# Substitutions in a minibinder against mimivirus lectin L633

The target is the bulb-type lectin domain of putative lectin L633 from Acanthamoeba polyphaga mimivirus.

Target sequence: EIVSNGDNVLQQQQSLINGDFAASIQLDGNLCISNTKNQSVLWCSNSAELGQAPYFLLLRSDGNMCIQDSHNNPTWCSGVIGGQSPWKATLQSDGDLCINDYLGQELWCATR

Starting binder: MDELERLKRELRFYLRILSRFMGDSYWFRKRAYAAERQEDPERIRRIIRNLKNIVEYYYRRAFR

Co-folded model of the target and the binder:
Amino acid sequence: EIVSNGDNVLQQQQSLINGDFAASIQLDGNLCISNTKNQSVLWCSNSAELGQAPYFLLLRSDGNMCIQDSHNNPTWCSGVIGGQSPWKATLQSDGDLCINDYLGQELWCATR
Amino acid sequence: MDELERLKRELRFYLRILSRFMGDSYWFRKRAYAAERQEDPERIRRIIRNLKNIVEYYYRRAFR
Repeated sequence: EIVSNGDNVLQQQQSLINGDFAASIQLDGNLCISNTKNQSVLWCSNSAELGQAPYFLLLRSDGNMCIQDSHNNPTWCSGVIGGQSPWKATLQSDGDLCINDYLGQELWCATR
Repeated sequence: MDELERLKRELRFYLRILSRFMGDSYWFRKRAYAAERQEDPERIRRIIRNLKNIVEYYYRRAFR
């Protein structure tokens, strides 16, 4: 997981892993969730080639999670509004990537 | 008004807002050119949603 008031960045060479699922930023800037057992892709942000590599995923202090390019321009954002600090982004065991606030309120999920 | 034309108008609206934050950069022009060439309504709707989220990023940064 990544946390808005702590380890809040997923670098391009890093992955979130839970069970058979992994979430990572592809070289082209697309954030994808895949099943590592059969390599199927569950979801992508559809943000490929919208900036300059390398990219990183940032969970901001306001709960909005964004992909940033090498010039620190956002190429994709989750659009989370509201909730209470800190937020966390967790790759769940079912393969969904969700943003929850401090109270456990689920504010955004990739596949829902 | 046909749905594709409505979507392209909305797309241009958000691109115009975003240009005020990003300026006339190579990367902004590249993304704007690619977005304006889309003809698939579903892809255009996804692009608009992302543009809205990025505009919100800039507004929240400006006021926080």

All structures and binding outcomes here are computed predictions, not measurements.

## Round 1: W27A and I54Y

The starting binder, the first parent, has no reliable placement on the target. What follows from trimming W27 in helix 2 to alanine and enlarging I54 in helix 3 to tyrosine?

Prediction: The variant scores just as poorly, and its placement remains uncertain. Neither substitution is kept.

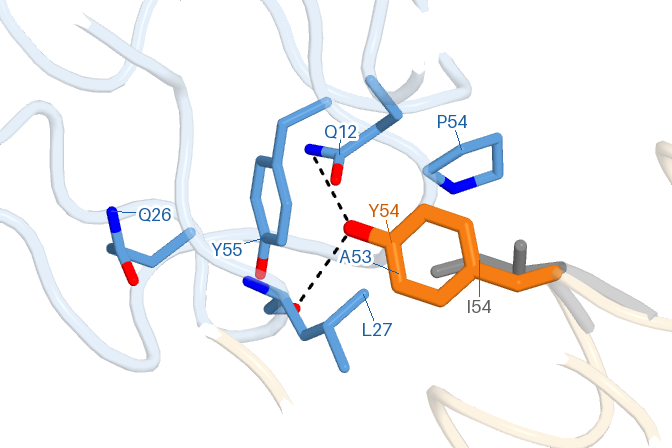
I54Y near target Q26, L27 and Y55, with the old binder overlaid on the new pose (old side chain gray, new orange, target residues blue). Here and below, any dashes link polar atoms that lie close in one sampled model; only those that persist from model to model count as bonds in the text.

## Round 2: R31L and N53G

Neither binder residue has dependable contacts. What if R31 in helix 2 becomes nonpolar leucine and N53 in helix 3 loses its side chain?

Prediction: The modelled interaction stays equally poor, with no settled binding position. The parent stands.

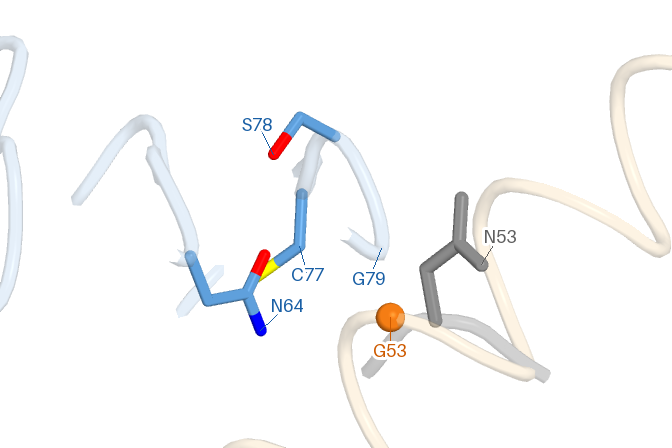
Binder N53G beside target N64, C77, S78 and G79.

## Round 3: N53G and R64Q

With the parent's contacts still undefined, how does the same glycine fare alongside glutamine in place of R64, in the binder's terminal loop?

Prediction: The pair scores slightly above the parent, and both substitutions carry forward. Docking remains uncertain, so contacts cannot explain the gain.

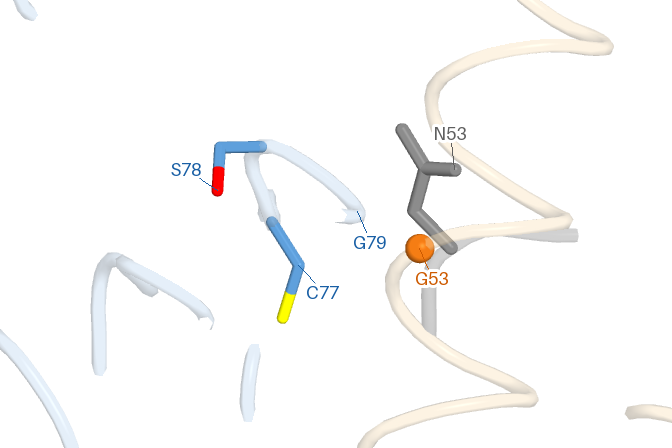
Binder N53G near target C77, S78 and G79.

## Round 4: W27L and R31L

Binder W27 and R31 have no established partners. What happens when both helix 2 residues become leucine?

Prediction: Predicted affinity is about level, and the parent is retained. Both leucines rest against target L50, a reasonable hydrophobic match that brings no net benefit here.

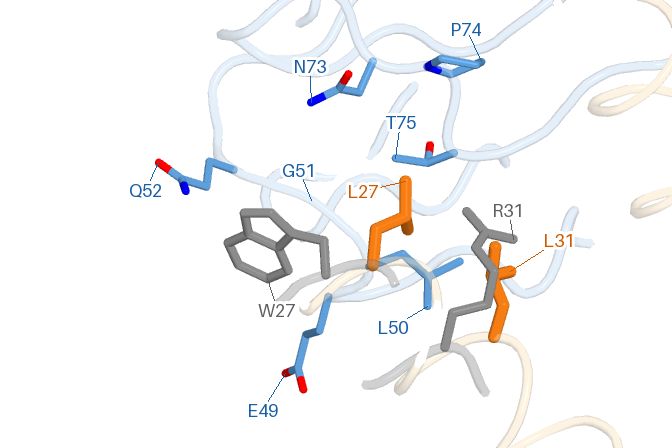
Binder W27L and R31L with target E49 to Q52 and N73 to T75.

## Round 5: N50V and Y57A

In helix 3, still without a reliable placement, N50 trades its amide for valine and Y57 gives up its ring. How does the binder respond?

Prediction: The modelled interaction gets weaker, and the pair is dropped. There are no trustworthy contacts to show why.

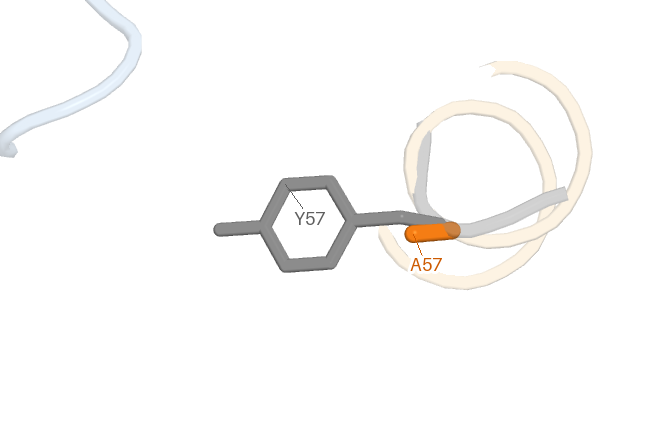
Y57A, with the old binder overlaid on the new pose and no target residue near enough to draw.

## Round 6: W27H and E56L

Histidine replaces binder W27, and leucine replaces acidic E56 in helix 3. Neither old residue has defined contacts. What is the effect?

Prediction: The variant scores about even with the parent and is not adopted. Binder H27 lies against target L50 and G51 and hydrogen-bonds to Q52, while binder L56 meets target N64, G79 and I81. Plausible contacts alone need not improve a design.

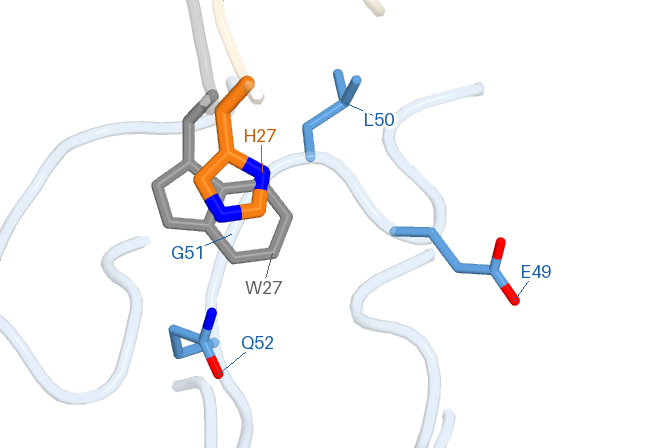
Binder W27H beside target E49, L50, G51 and Q52.

## Round 7: W27A and G53N

What if binder W27 shrinks to alanine and G53 reverts to asparagine, when neither has a known partner in the parent?

Prediction: Expected affinity hardly moves, placement is unresolved, and the parent stays. This pairing shows no clear need for glycine at position 53.

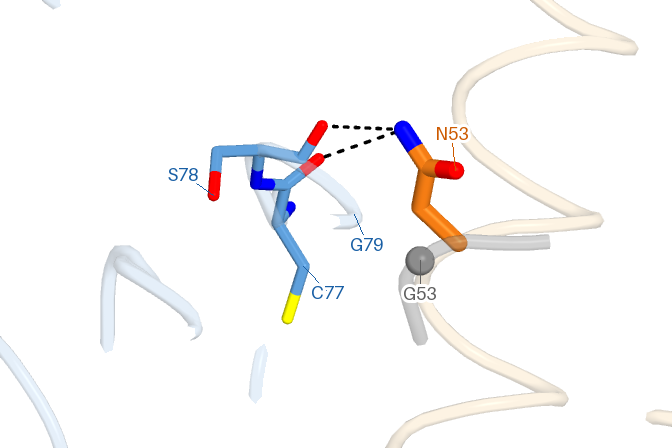
Binder G53N near target C77, S78 and G79.

## Round 8: P41V and E56I

Helix 3 residues P41 and E56 lack dependable contacts. How does the binder fare with branched, nonpolar side chains at both?

Prediction: Predicted affinity increases, and this becomes the parent. Binder I56 sits against target G79 and I81, whereas V41 makes no consistent contact. Isoleucine may suit that nonpolar patch, and valine may alter the start of the helix, but their contributions cannot be separated.

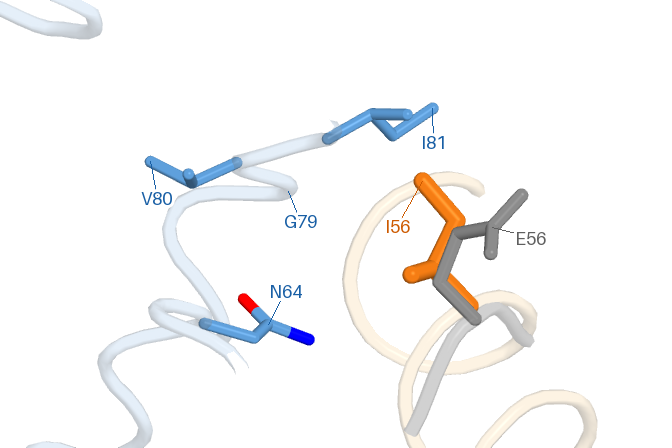
Binder E56I with target N64, G79, V80 and I81.

## Round 9: R31L and R60Y

Binder R31 now hydrogen-bonds to the backbone of target N46. Binder R60, in helix 3, leans on target D62 and forms a salt bridge with it. What comes of replacing them with leucine and tyrosine?

Prediction: Predicted affinity decreases, and the binder no longer docks reliably, so the parent remains. Neither replacement can pair charges with D62, and leucine's side chain cannot donate a hydrogen bond. Either loss could contribute.

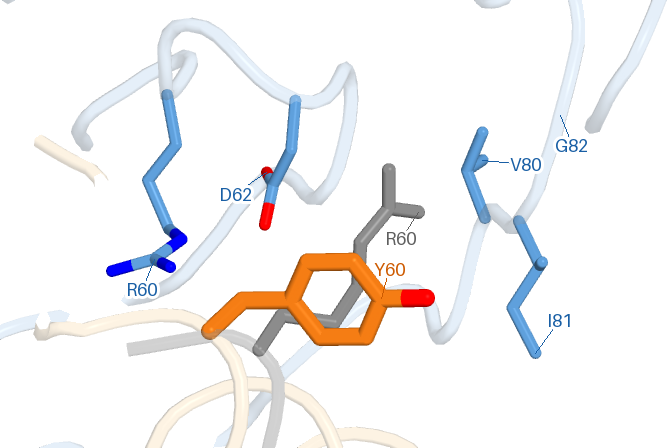
Binder R60Y near target R60, D62, V80, I81 and G82.

## Round 10: R31L and Y57H

Binder R31 bonds to the target's N46 backbone, while binder Y57 lies against target R60, C66, P74 and C77. What if they become leucine and histidine?

Prediction: The variant scores far below the parent, loses its defined placement and is discarded. R31L is shared with round 9, so the steeper fall suggests that a smaller, more polar ring fills the tyrosine's site poorly.

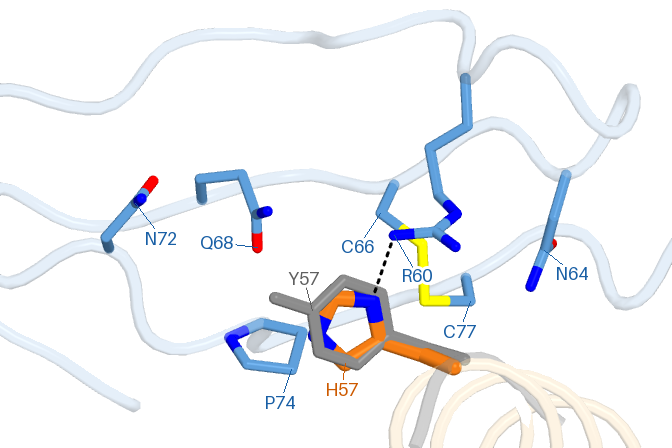
Binder Y57H among target residues including R60, C66, P74 and C77.

## Round 11: R31I and I56M

Isoleucine replaces binder R31, the partner of target N46, and flexible methionine replaces binder I56, which touches target G79 and I81. What is the result?

Prediction: The modelled interaction gets weaker and docking becomes uncertain, so neither is kept. Losing the arginine's hydrogen bond may matter in this parent, although R31L carried no evident cost in earlier ones that lacked a settled position.

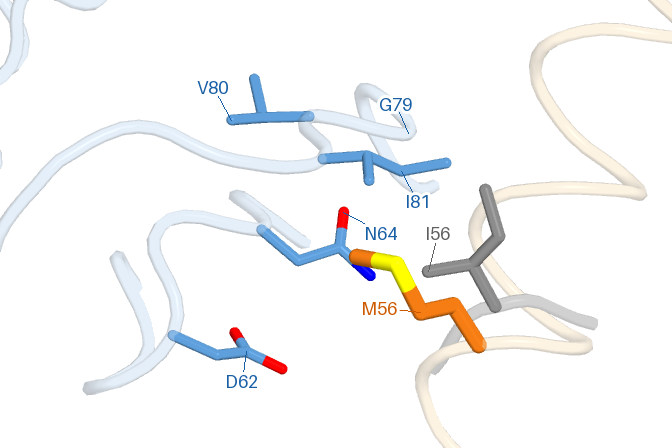
Binder I56M beside target D62, N64, G79, V80 and I81.

## Round 12: I56D and Q64N

Binder I56 covers target G79 and I81, and binder Q64 only grazes target R60. How do aspartate and asparagine compare in these positions?

Prediction: Computed affinity is roughly unchanged, and the parent is kept. Binder D56 just brushes target N64, and the binder's own N64 has no lasting contact.

Elsewhere, binder W27 reaches target Q52, and binder R60 gains contact with target N64 and a hydrogen bond to the V80 backbone. Binder N50 loses target W76 and its bond to the C77 backbone, and binder G53 loses its bond to target N64. These shifts may offset one another.

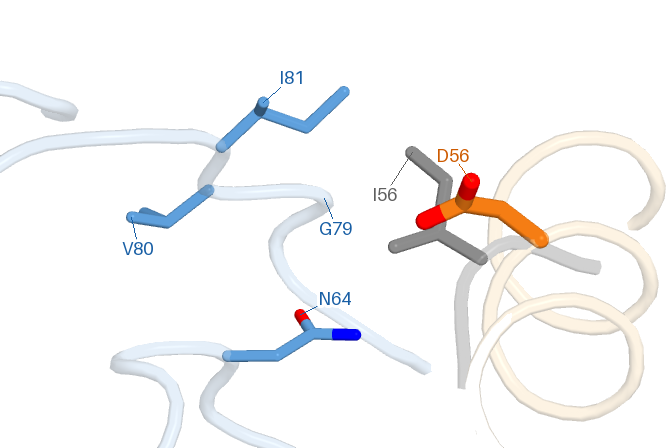
Binder I56D with target N64, G79, V80 and I81.

## Round 13: W27L and R46Q

Binder W27 rests on target L50, and R46 in helix 3 makes only glancing contact with target N46. What do leucine and glutamine do here?

Prediction: The pair scores above the parent and is carried forward. Binder L27 keeps the contact with target L50, and binder Q46 hydrogen-bonds to target N46. The new bond is a plausible cause, since W27L gave no gain in round 4, but neither substitution is tested alone.

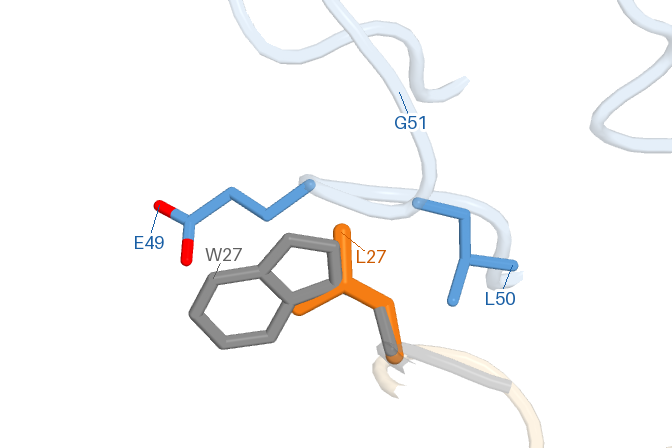
Binder W27L beside target E49, L50 and G51.

## Round 14: F28S and Y57L

Binder F28 in helix 2 contacts target L50 and T75, and binder Y57 contacts target R60, C66 and P74. What happens when serine and leucine replace these rings?

Prediction: Predicted affinity decreases sharply, no reliable placement survives, and the parent stands. Serine offers little nonpolar surface, and leucine lacks a broad, flat face. Together with round 10, this points to Y57 as important, though F28S may share the responsibility.

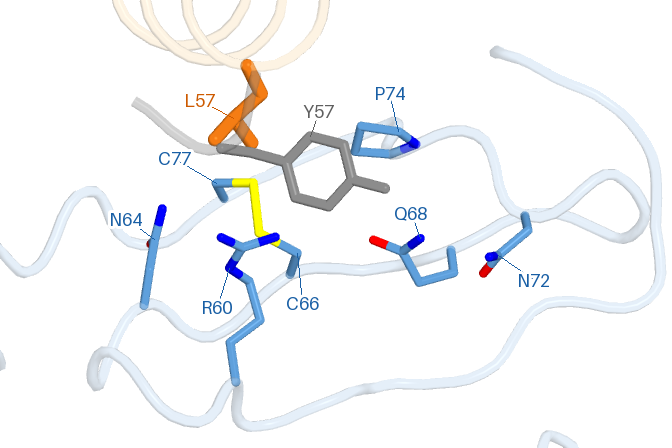
Binder Y57L among target residues including R60, C66, P74 and C77.

## Round 15: S19R and K52R

Neither S19 in helix 1 nor K52 in helix 3 consistently touches the target. What if both binder residues become arginine?

Prediction: The variant scores below the parent and is set aside. Neither arginine finds a steady partner, so the contacts leave this decline unexplained.

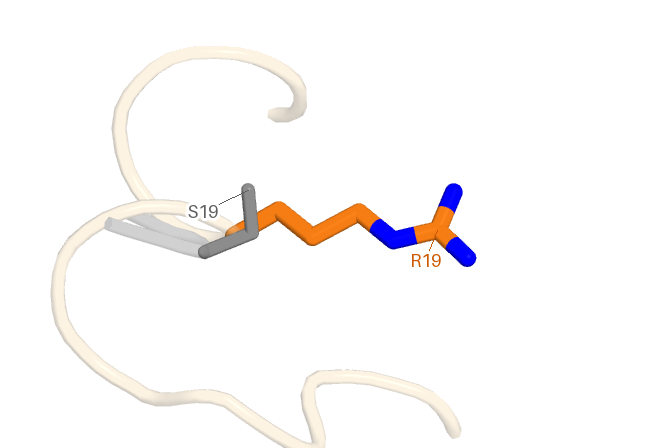
Binder S19R, with no target residue close enough to show.

## The resulting design

The best design comes from round 13 and carries W27L, P41V, R46Q, N53G, E56I and R64Q. It scores far above the starting binder, and its interface is predicted with moderate confidence.

Final binder: MDELERLKRELRFYLRILSRFMGDSYLFRKRAYAAERQEDVERIRQIIRNLKGIVIYYYRRAFQ

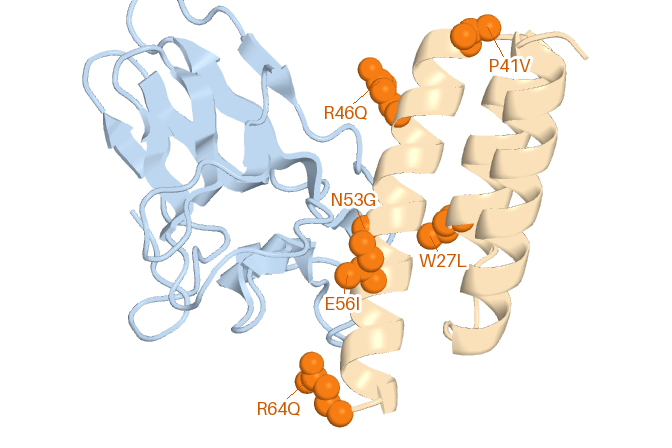
The final complex, with the target pale blue, the binder pale orange and side chains that differ from the start as orange spheres.

## What this target wants from a binder

The predictions favor nonpolar packing from helices 2 and 3. In helix 3, tyrosine at 57 covers target R60, C66 and P74. Binder I54 lies along target P74 to C77, and binder Y58 also meets P74. Binder I56 suits target G79 and I81, although aspartate is tolerated there in one pairing. In helix 2, L27 and F28 supply hydrophobic side chains for target L50.

The favored design adds polar links around this packing. Arginine at 31 bonds to the backbone of target N46 and A48, and arginine at 60 pairs with target D62 and bonds to the D62 and V80 backbone. Amides serve at position 46, reaching target N46, and at 50, reaching the backbone of target T75 and C77. Binder G53 bonds to target N64 through its own backbone.

The predictions argue most strongly against replacing Y57 with a smaller residue, and also against losing F28, R31 or R60 from a binder that already docks. Positions outside the interface are not automatically safe to change either. Because every round pairs two substitutions, these preferences for individual positions remain inferences.